Client: The target is a putative nickel-responsive regulator from Planctomycetota: MSDIERIGVSLESDLLELFDKEITEKGYKNRSEAIRDLIREHLSQKKIEHKKTPAIGAIYLVYDHHTAHISSVFKKLGHDKPIKTISSIHVYIDHNNCLEVLLVRGLACDINSFGEKMISLRGVKHGYINLVAVEKEES
The starting minibinder is: GDDDEEELKLKAKEKAAKQAAKKIEKLAEKLVKEGILDKDVFEEAKSAMKVDDEDSEAKIKEIFQYTQKMLKVIMKAYAKALQ

Predicted starting complex, target first:
């Protein structure tokens, strides 16, 4: 266990109020515990997103289906990278908006690159990528 | 008017959020049947869903949080199965 270091931070009061409410609802004992967990989660995602490690990815896309053909682009891009679809979830939000959730497996760097390319497509309004590393065990 | 259209859009988003949550839930149920996802883990994640919120915007946020939790459980189950 590393030694504990103390730091001071300045936050806008309304932002801090929202944060305190959320961490209380989640059952955190104090701000330091919550902040440590946030930092660890962020660093964990950053640590693997550029690595050649096996991972499961979820790619969320909100897009206009009149402009973007997500399944067609996914198939084309999938031929160029060793990414396999595990499952996909498609929901019409309204006439001009669809939610797509792509569950994929592959190397974390490949999944991240693919997801960033998907998010950048014309017609995609929002998107993000979540990764879970496949743990390496001593075999 | 415009207020009515905003309310209809919010209700459509809520309906879409519920449909997405249900589809993800069904995927998790399939994984439990296949022995990939632990039933106790699934039931704990499922119990996080709140149903009594009357504010549509707050309800959409809660459905989104539930969906993210359930999806993370599914992803971990797949990752373990692929070891």
């Amino acid at each position: 266990m590393s030694d504990i270091e103390r730091i001071g931070v300045s936050l806008e009061s309304d932002l801090l109020e929202l944060f305190d409410k959320e961490i209380t609802e989640k059952g955190y004992k104090n701000r330091s515990e919550a902040i440590r967990d946030l930092i660890r989660e962020h660093l964990s995602q950053k640590k693997i997103e550029h690595k050649k490690t096996p991972a499961i990815g979820a790619i969320y896309l909100v897009y206009d289906h009149h402009t973007a053909h997500i399944s067609s682009v996914f198939k084309k891009l999938g031929h160029d990278k060793p990414i396999k679809t595990i499952s996909s979830i498609h929901v019409y939000i309204d006439h001009n908006n669809c939610l797509e959730v792509l569950l994929v497996r592959g190397l974390a760097c490949d999944i991240n690159s693919f997801g960033e390319k998907m998010i950048s497509l014309r017609g995609v309004k929002h998107g993000y990528i979540n990764l879970v590393a496949v743990e390496k065990e001593e075999s | 008017g415009d207020d009515d259209e905003e309310e209809l859009k919010l209700k459509a988003k809520e309906k879409a959020a519920k449909q997405a949550a249900k589809k993800i839930e069904k995927l998790a149920e399939k994984l439990v049947k296949e022995g990939i996802l632990d039933k106790d883990v699934f039931e704990e994640a499922k119990s996080a869903m709140k149903v009594d919120d009357e504010d549509s915007e707050a309800k959409i946020k809660e459905i989104f949080q539930y969906t993210q939790k359930m999806l993370k459980v599914i992803m971990k189950a797949y990752a373990k199965a692929l070891q």

Consultant: Every structure and binding outcome here is a computed prediction, with nothing measured.

Client: How does p.Ala12Met/p.Lys13Arg/p.Tyr78Phe fare?

Consultant: It ranks about level with the start, which remains the template. In helix 1, Met12 reaches target Asp94, while Arg13, like the lysine, only grazes target Ile93. In helix 3, Phe78 keeps the tyrosine's contacts with target Ile56 and Ile86, suggesting that the hydroxyl matters little.

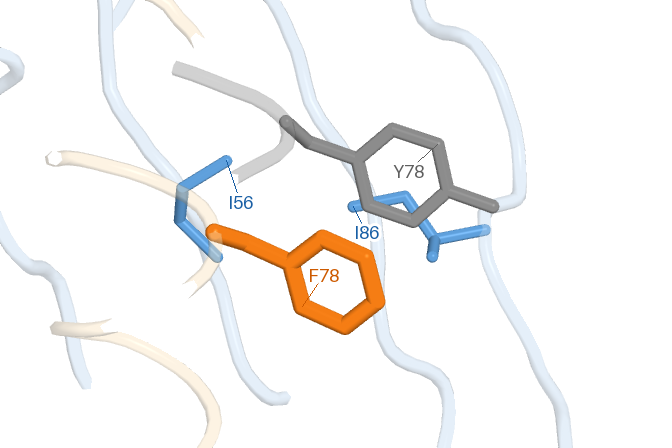
The p.Tyr78Phe swap, with the old side chain gray, the new one orange, and target Ile56 and Ile86 blue. In every panel, a dashed line is a polar contact in that particular model; the description keeps to bonds found in a majority of the models.

Client: What about p.Ala17Glu?

Consultant: Predicted affinity increases greatly, and this mutant becomes the template. Ala17 in helix 1 has no lasting target contact, whereas glutamate hydrogen-bonds to target Tyr60 and rests against Leu99. Its carboxylate probably suits the tyrosine hydroxyl while its carbon stem covers the leucine. Binder Ala12 and Ala20 also settle against target Ile93 and Leu99 respectively, although binder Gln68 loses its hydrogen bond to target Tyr128.

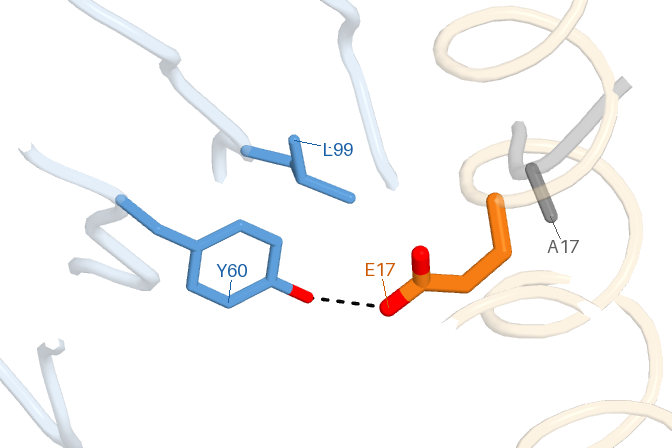
The p.Ala17Glu swap beside target Tyr60 and Leu99.

Client: And p.Gln19Glu?

Consultant: The ranking is essentially unchanged, so the template keeps Gln19. Both side chains lean from helix 1 onto target Val91, a contact that seems indifferent to the added charge.

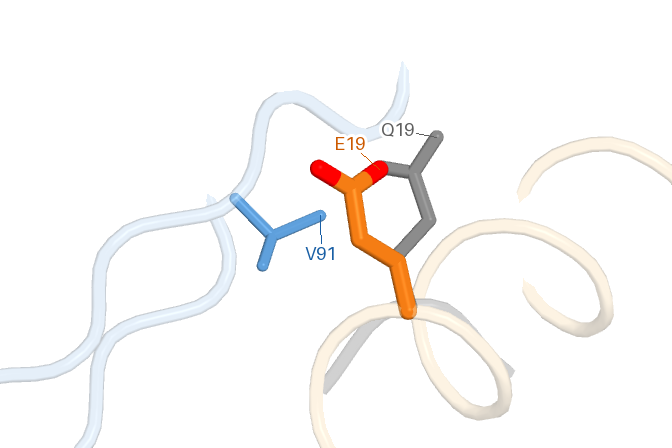
The p.Gln19Glu swap beside target Val91.

Client: What does p.Lys13Phe/p.Tyr78Asn/p.Gln83Lys do?

Consultant: It scores below the template. Tyr78 covers target Ile56, Ile86 and Leu103, but the small, polar asparagine reaches only Ile56. That loss may outweigh Phe13's new packing against target Val62 and Ile93, and the salt bridge from terminal Lys83 to target Glu135.

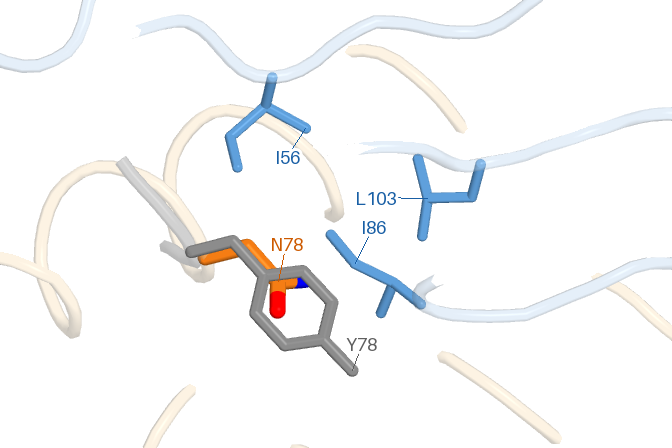
The p.Tyr78Asn swap with target Ile56, Ile86 and Leu103.

Client: How about p.Lys23Arg/p.Ile63Val/p.Gln83Asn?

Consultant: This is a far poorer predicted binder than the template. Lys23 in helix 1 lies across target Ile89 and Val91 and hydrogen-bonds to the His90 backbone. Arginine keeps the bond but loses Val91. Asn83 only brushes target Glu135, where glutamine packs, and position 63 in helix 3 has no steady contact either way. Binder Ala12 and Glu17 also lose packing, but no single swap can be blamed.

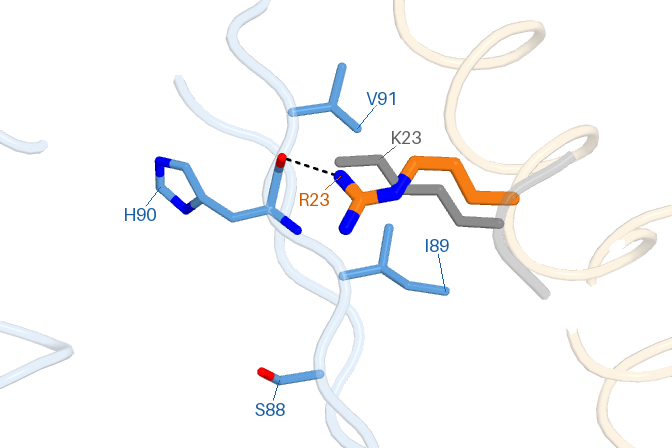
The p.Lys23Arg swap with target Ile89, His90 and Val91.

Client: And p.Lys23Glu/p.Ile24Val/p.Met75Ile?

Consultant: It ranks far lower than the template. Glu23 retains the packing but cannot donate lysine's hydrogen bond to target His90, and the shorter Val24 scarcely reaches target Ile89. In helix 3, Met75 sits against target Ile56, Gly57, Ala58, Asn130, Leu131 and Val132, and isoleucine keeps all but Gly57. The helix 1 losses seem the likelier cause.

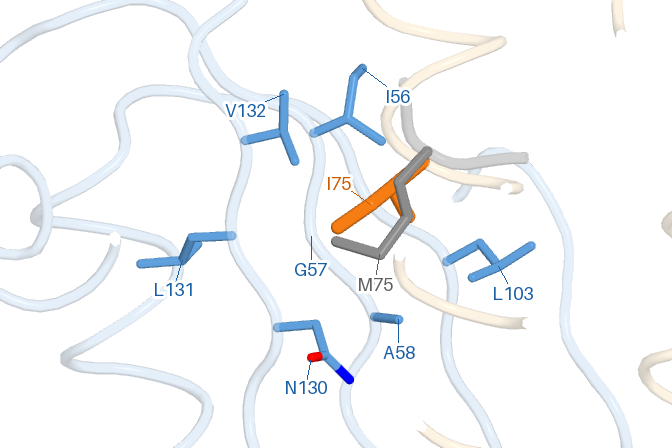
The p.Met75Ile swap among target Ile56, Gly57, Ala58 and Val132.

Client: What happens with p.Ala12Trp/p.Lys23Ser/p.Ala79Tyr?

Consultant: Predicted affinity decreases sharply. The mutant cannot be placed reliably, so its contacts are unknown. Template Ala12 and Ala79 sit against target Ile93 and Val134 respectively, where large rings might not fit, and serine is probably too short to replace Lys23.

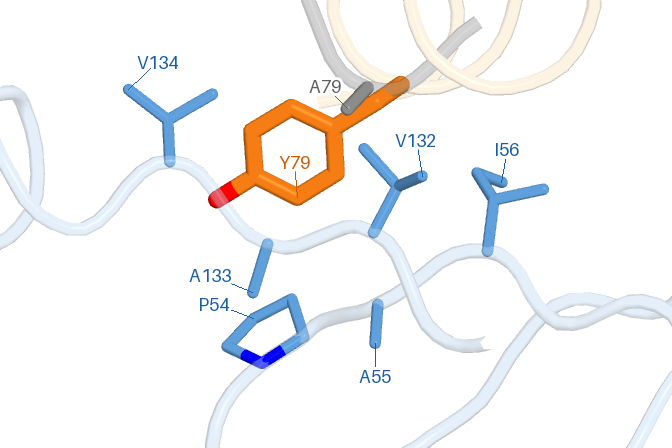
The p.Ala79Tyr swap near target Ile56, Val132 and Val134.

Client: What about p.Ile36Gly/p.Met75Ile/p.Gln83Asn?

Consultant: It scores far below the template, with no trustworthy bound arrangement to explain why. Binder Ile36 lies in a loop without steady target contact, so glycine might loosen the binder itself. That guess cannot be separated from the swaps at 75 and 83, both interface positions.

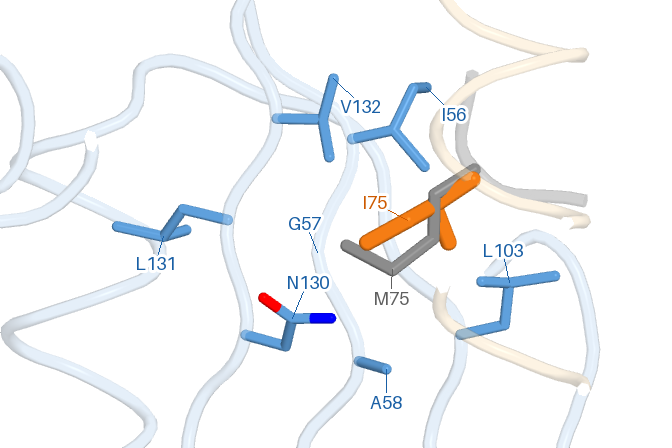
The p.Met75Ile swap near target Ile56, Asn130 and Val132.

Client: And p.Ile24Phe alone?

Consultant: That ranks much worse than the template. Ile24 touches target Ile89, and the ring adds Val101. However, binder Ala12 loses target Ile93, and binder Glu17 and Ala20 lose target Leu99. The extra bulk may unseat helix 1, a cost apparently not repaid by new polar links from binder Lys61 and Gln68 to target Glu25 and Tyr128.

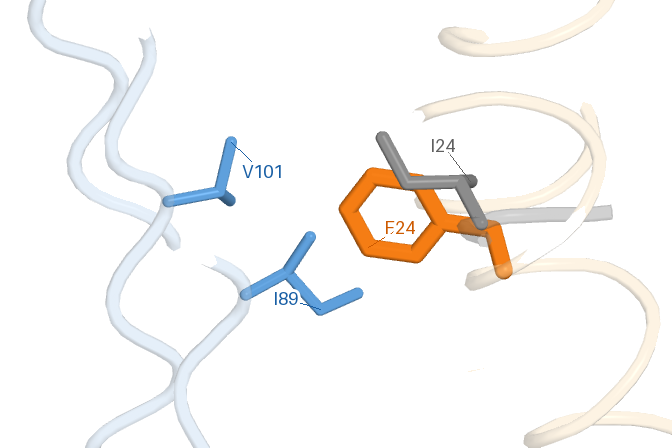
The p.Ile24Phe swap beside target Ile89 and Val101.

Client: How does p.Glu17Ile/p.Gln19Met/p.Lys72Arg compare?

Consultant: It falls far below the template. Ile17 cannot hydrogen-bond to target Tyr60 and hardly meets Leu99, plausibly the main cost given the earlier gain from glutamate. Met19 still touches target Val91, and Arg72 in helix 3 preserves the salt bridge to target Glu41 but leaves Val132.

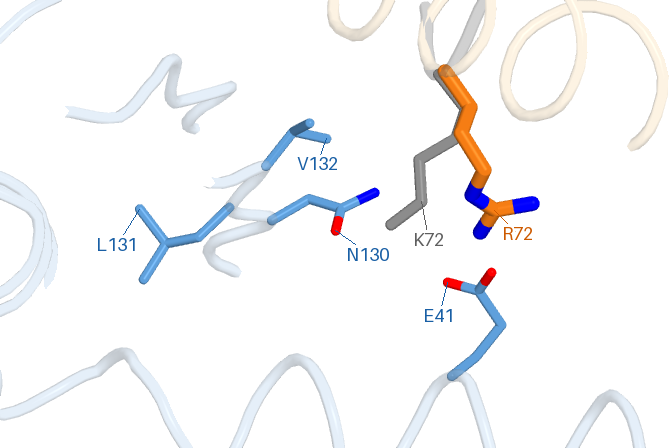
The p.Lys72Arg swap with target Glu41 and Val132.

Client: What of p.Lys23Val/p.Leu27Phe/p.Lys72Thr?

Consultant: Predicted affinity decreases steeply, and no dependable placement emerges. Valine cannot supply Lys23's hydrogen bond, nor threonine Lys72's salt bridge. Leu27 in helix 1 only skims target Ser87 and Leu103, and what a ring does there is unclear.

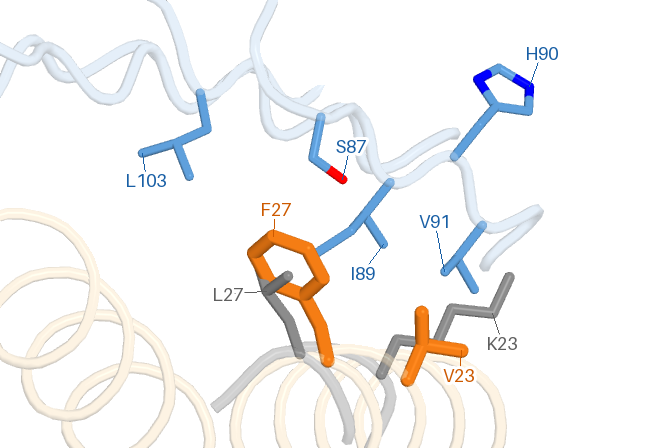
The p.Lys23Val/p.Leu27Phe swaps near target Ser87, Ile89, His90 and Leu103.

Client: And p.Ala16Ile/p.Glu17Phe/p.Met75Asn?

Consultant: This mutant ranks much lower than the template, and the binder shifts. Position 16 moves from target Ile93 to Asn97, and position 17 trades target Tyr60 and Leu99 for His126. Asn75 hydrogen-bonds to target Asn130 but gives up Ala58 and Leu131. The new bonds apparently cannot replace the original fit.

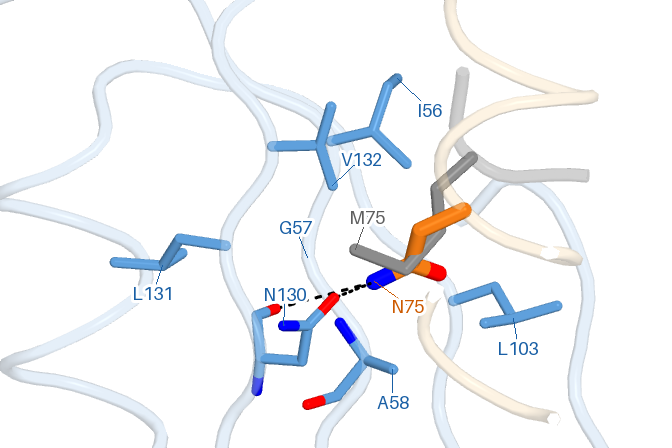
The p.Met75Asn swap among target Ile56, Ala58, Asn130 and Leu131.

Client: What does p.Met75Glu do by itself?

Consultant: It makes a far poorer predicted binder, whose position on the target is uncertain. Methionine occupies a largely nonpolar patch around target Ile56, Ala58 and Val132, where burying a charge is probably costly.

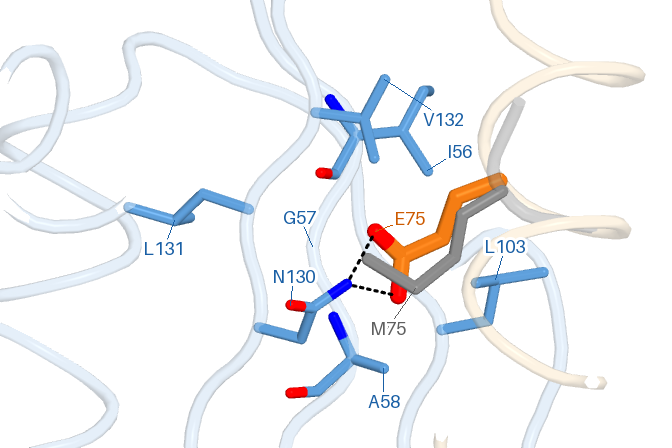
The p.Met75Glu swap near target Ile56, Ala58 and Val132.

Client: How about p.Ile24Leu/p.Leu71Val/p.Leu82Pro?

Consultant: Against the template, it ranks far worse. Leu24 still meets target Ile89, but the shorter Val71 in helix 3 nearly loses target Val101. Pro82 drops leucine's contacts with target Arg105 and Val134 and may distort the helix end, since binder Ala79 also exchanges packing against target Val134 for a backbone hydrogen bond to Glu135.

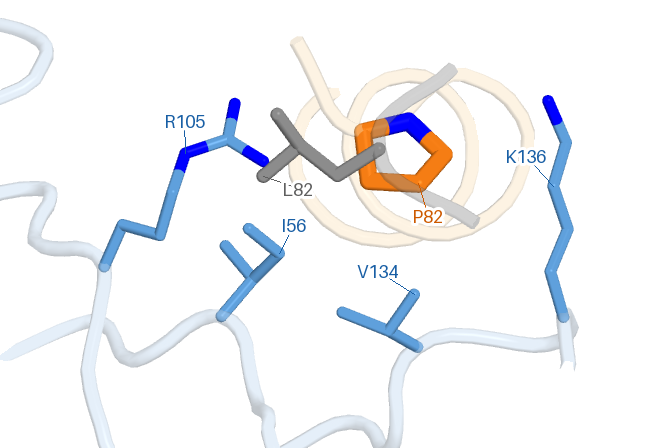
The p.Leu82Pro swap near target Arg105 and Val134.

Client: And p.Gln19Leu/p.Lys23Phe/p.Lys72Leu?

Consultant: There is a large decrease in predicted affinity. Leu19 keeps target Val91, but Phe23 holds only target Ile89, losing Val91 and the His90 bond. Leu72 forfeits the salt bridge to target Glu41. Greasier side chains seem poor substitutes for these polar links.

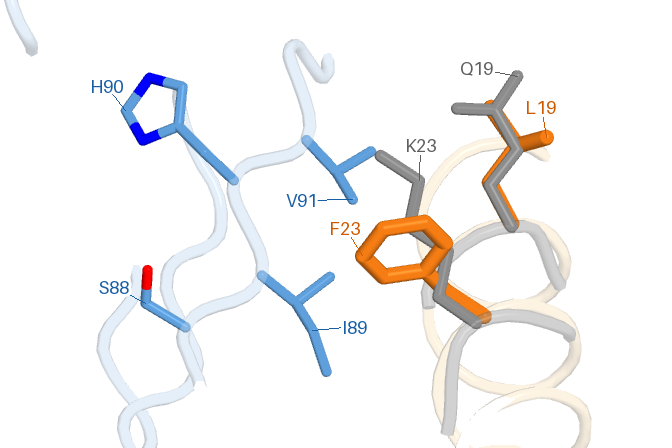
The p.Gln19Leu/p.Lys23Phe swaps with target Ile89, His90 and Val91.

Client: What about p.Lys13Met/p.Met75Ile/p.Leu82Ala?

Consultant: It scores above the template and replaces it. Met13 nestles against target Ile93, which lysine only grazes. Ile75 keeps target Ile56, Asn130, Leu131 and Val132 while releasing Gly57 and Ala58, and Ala82 keeps target Val134 but not Arg105. Binder Leu71 now reaches target Ala58, and binder Phe64 meets target His126. Better nonpolar packing may explain the gain, though no swap is isolated. Ile75 is evidently tolerated here, which casts suspicion on its partners in earlier mutants.

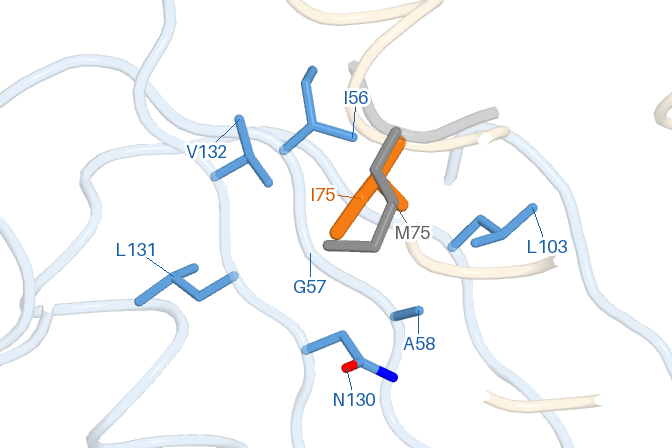
The p.Met75Ile swap among target Ile56, Asn130, Leu131 and Val132.

Client: Which design ranks highest overall?

Consultant: The one carrying p.Lys13Met/p.Ala17Glu/p.Met75Ile/p.Leu82Ala, which ranks far above the start and has a confidently predicted interface: GDDDEEELKLKAMEKAEKQAAKKIEKLAEKLVKEGILDKDVFEEAKSAMKVDDEDSEAKIKEIFQYTQKMLKVIIKAYAKAAQ

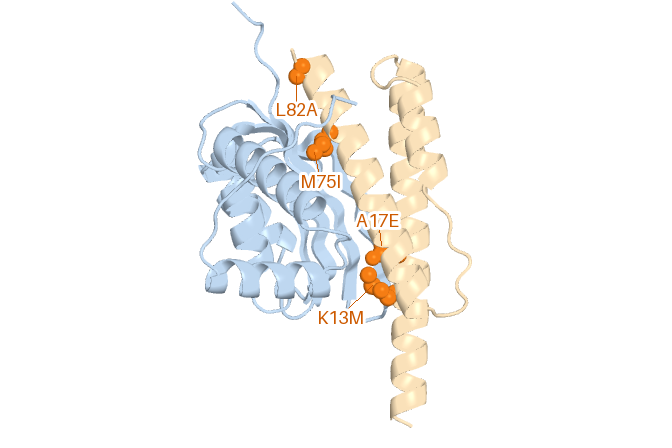
The final complex, with the target pale blue, the binder pale orange, and side chains that differ from the start as orange spheres.

Client: So what does this target want from a binder?

Consultant: The predictions favor two helices covering its largely nonpolar strands, secured by well-placed polar links. On helix 1, the clearest preference is Glu17, for target Tyr60 and Leu99. Lys23 suits target Ile89, Val91 and the His90 backbone, with moderately sized Ile24 beside it. Met13 and the alanines at 12, 16 and 20 cover target Ile93 and Leu99.

On helix 3, they favor Leu71 against target Val101, nonpolar isoleucine or methionine at 75, an aromatic ring at 78 for target Ile56 and Ile86, and small Ala79 by target Val134. Lys72 seems worth keeping, although it meets target Asn130 rather than Glu41 in the final design.

Single swaps argue against a negative charge at 75 or a bulky ring at 24. Combined swaps caution, less directly, against replacing Glu17 or Lys23, shrinking 71 or 78, or putting glycine at 36 or proline at 82.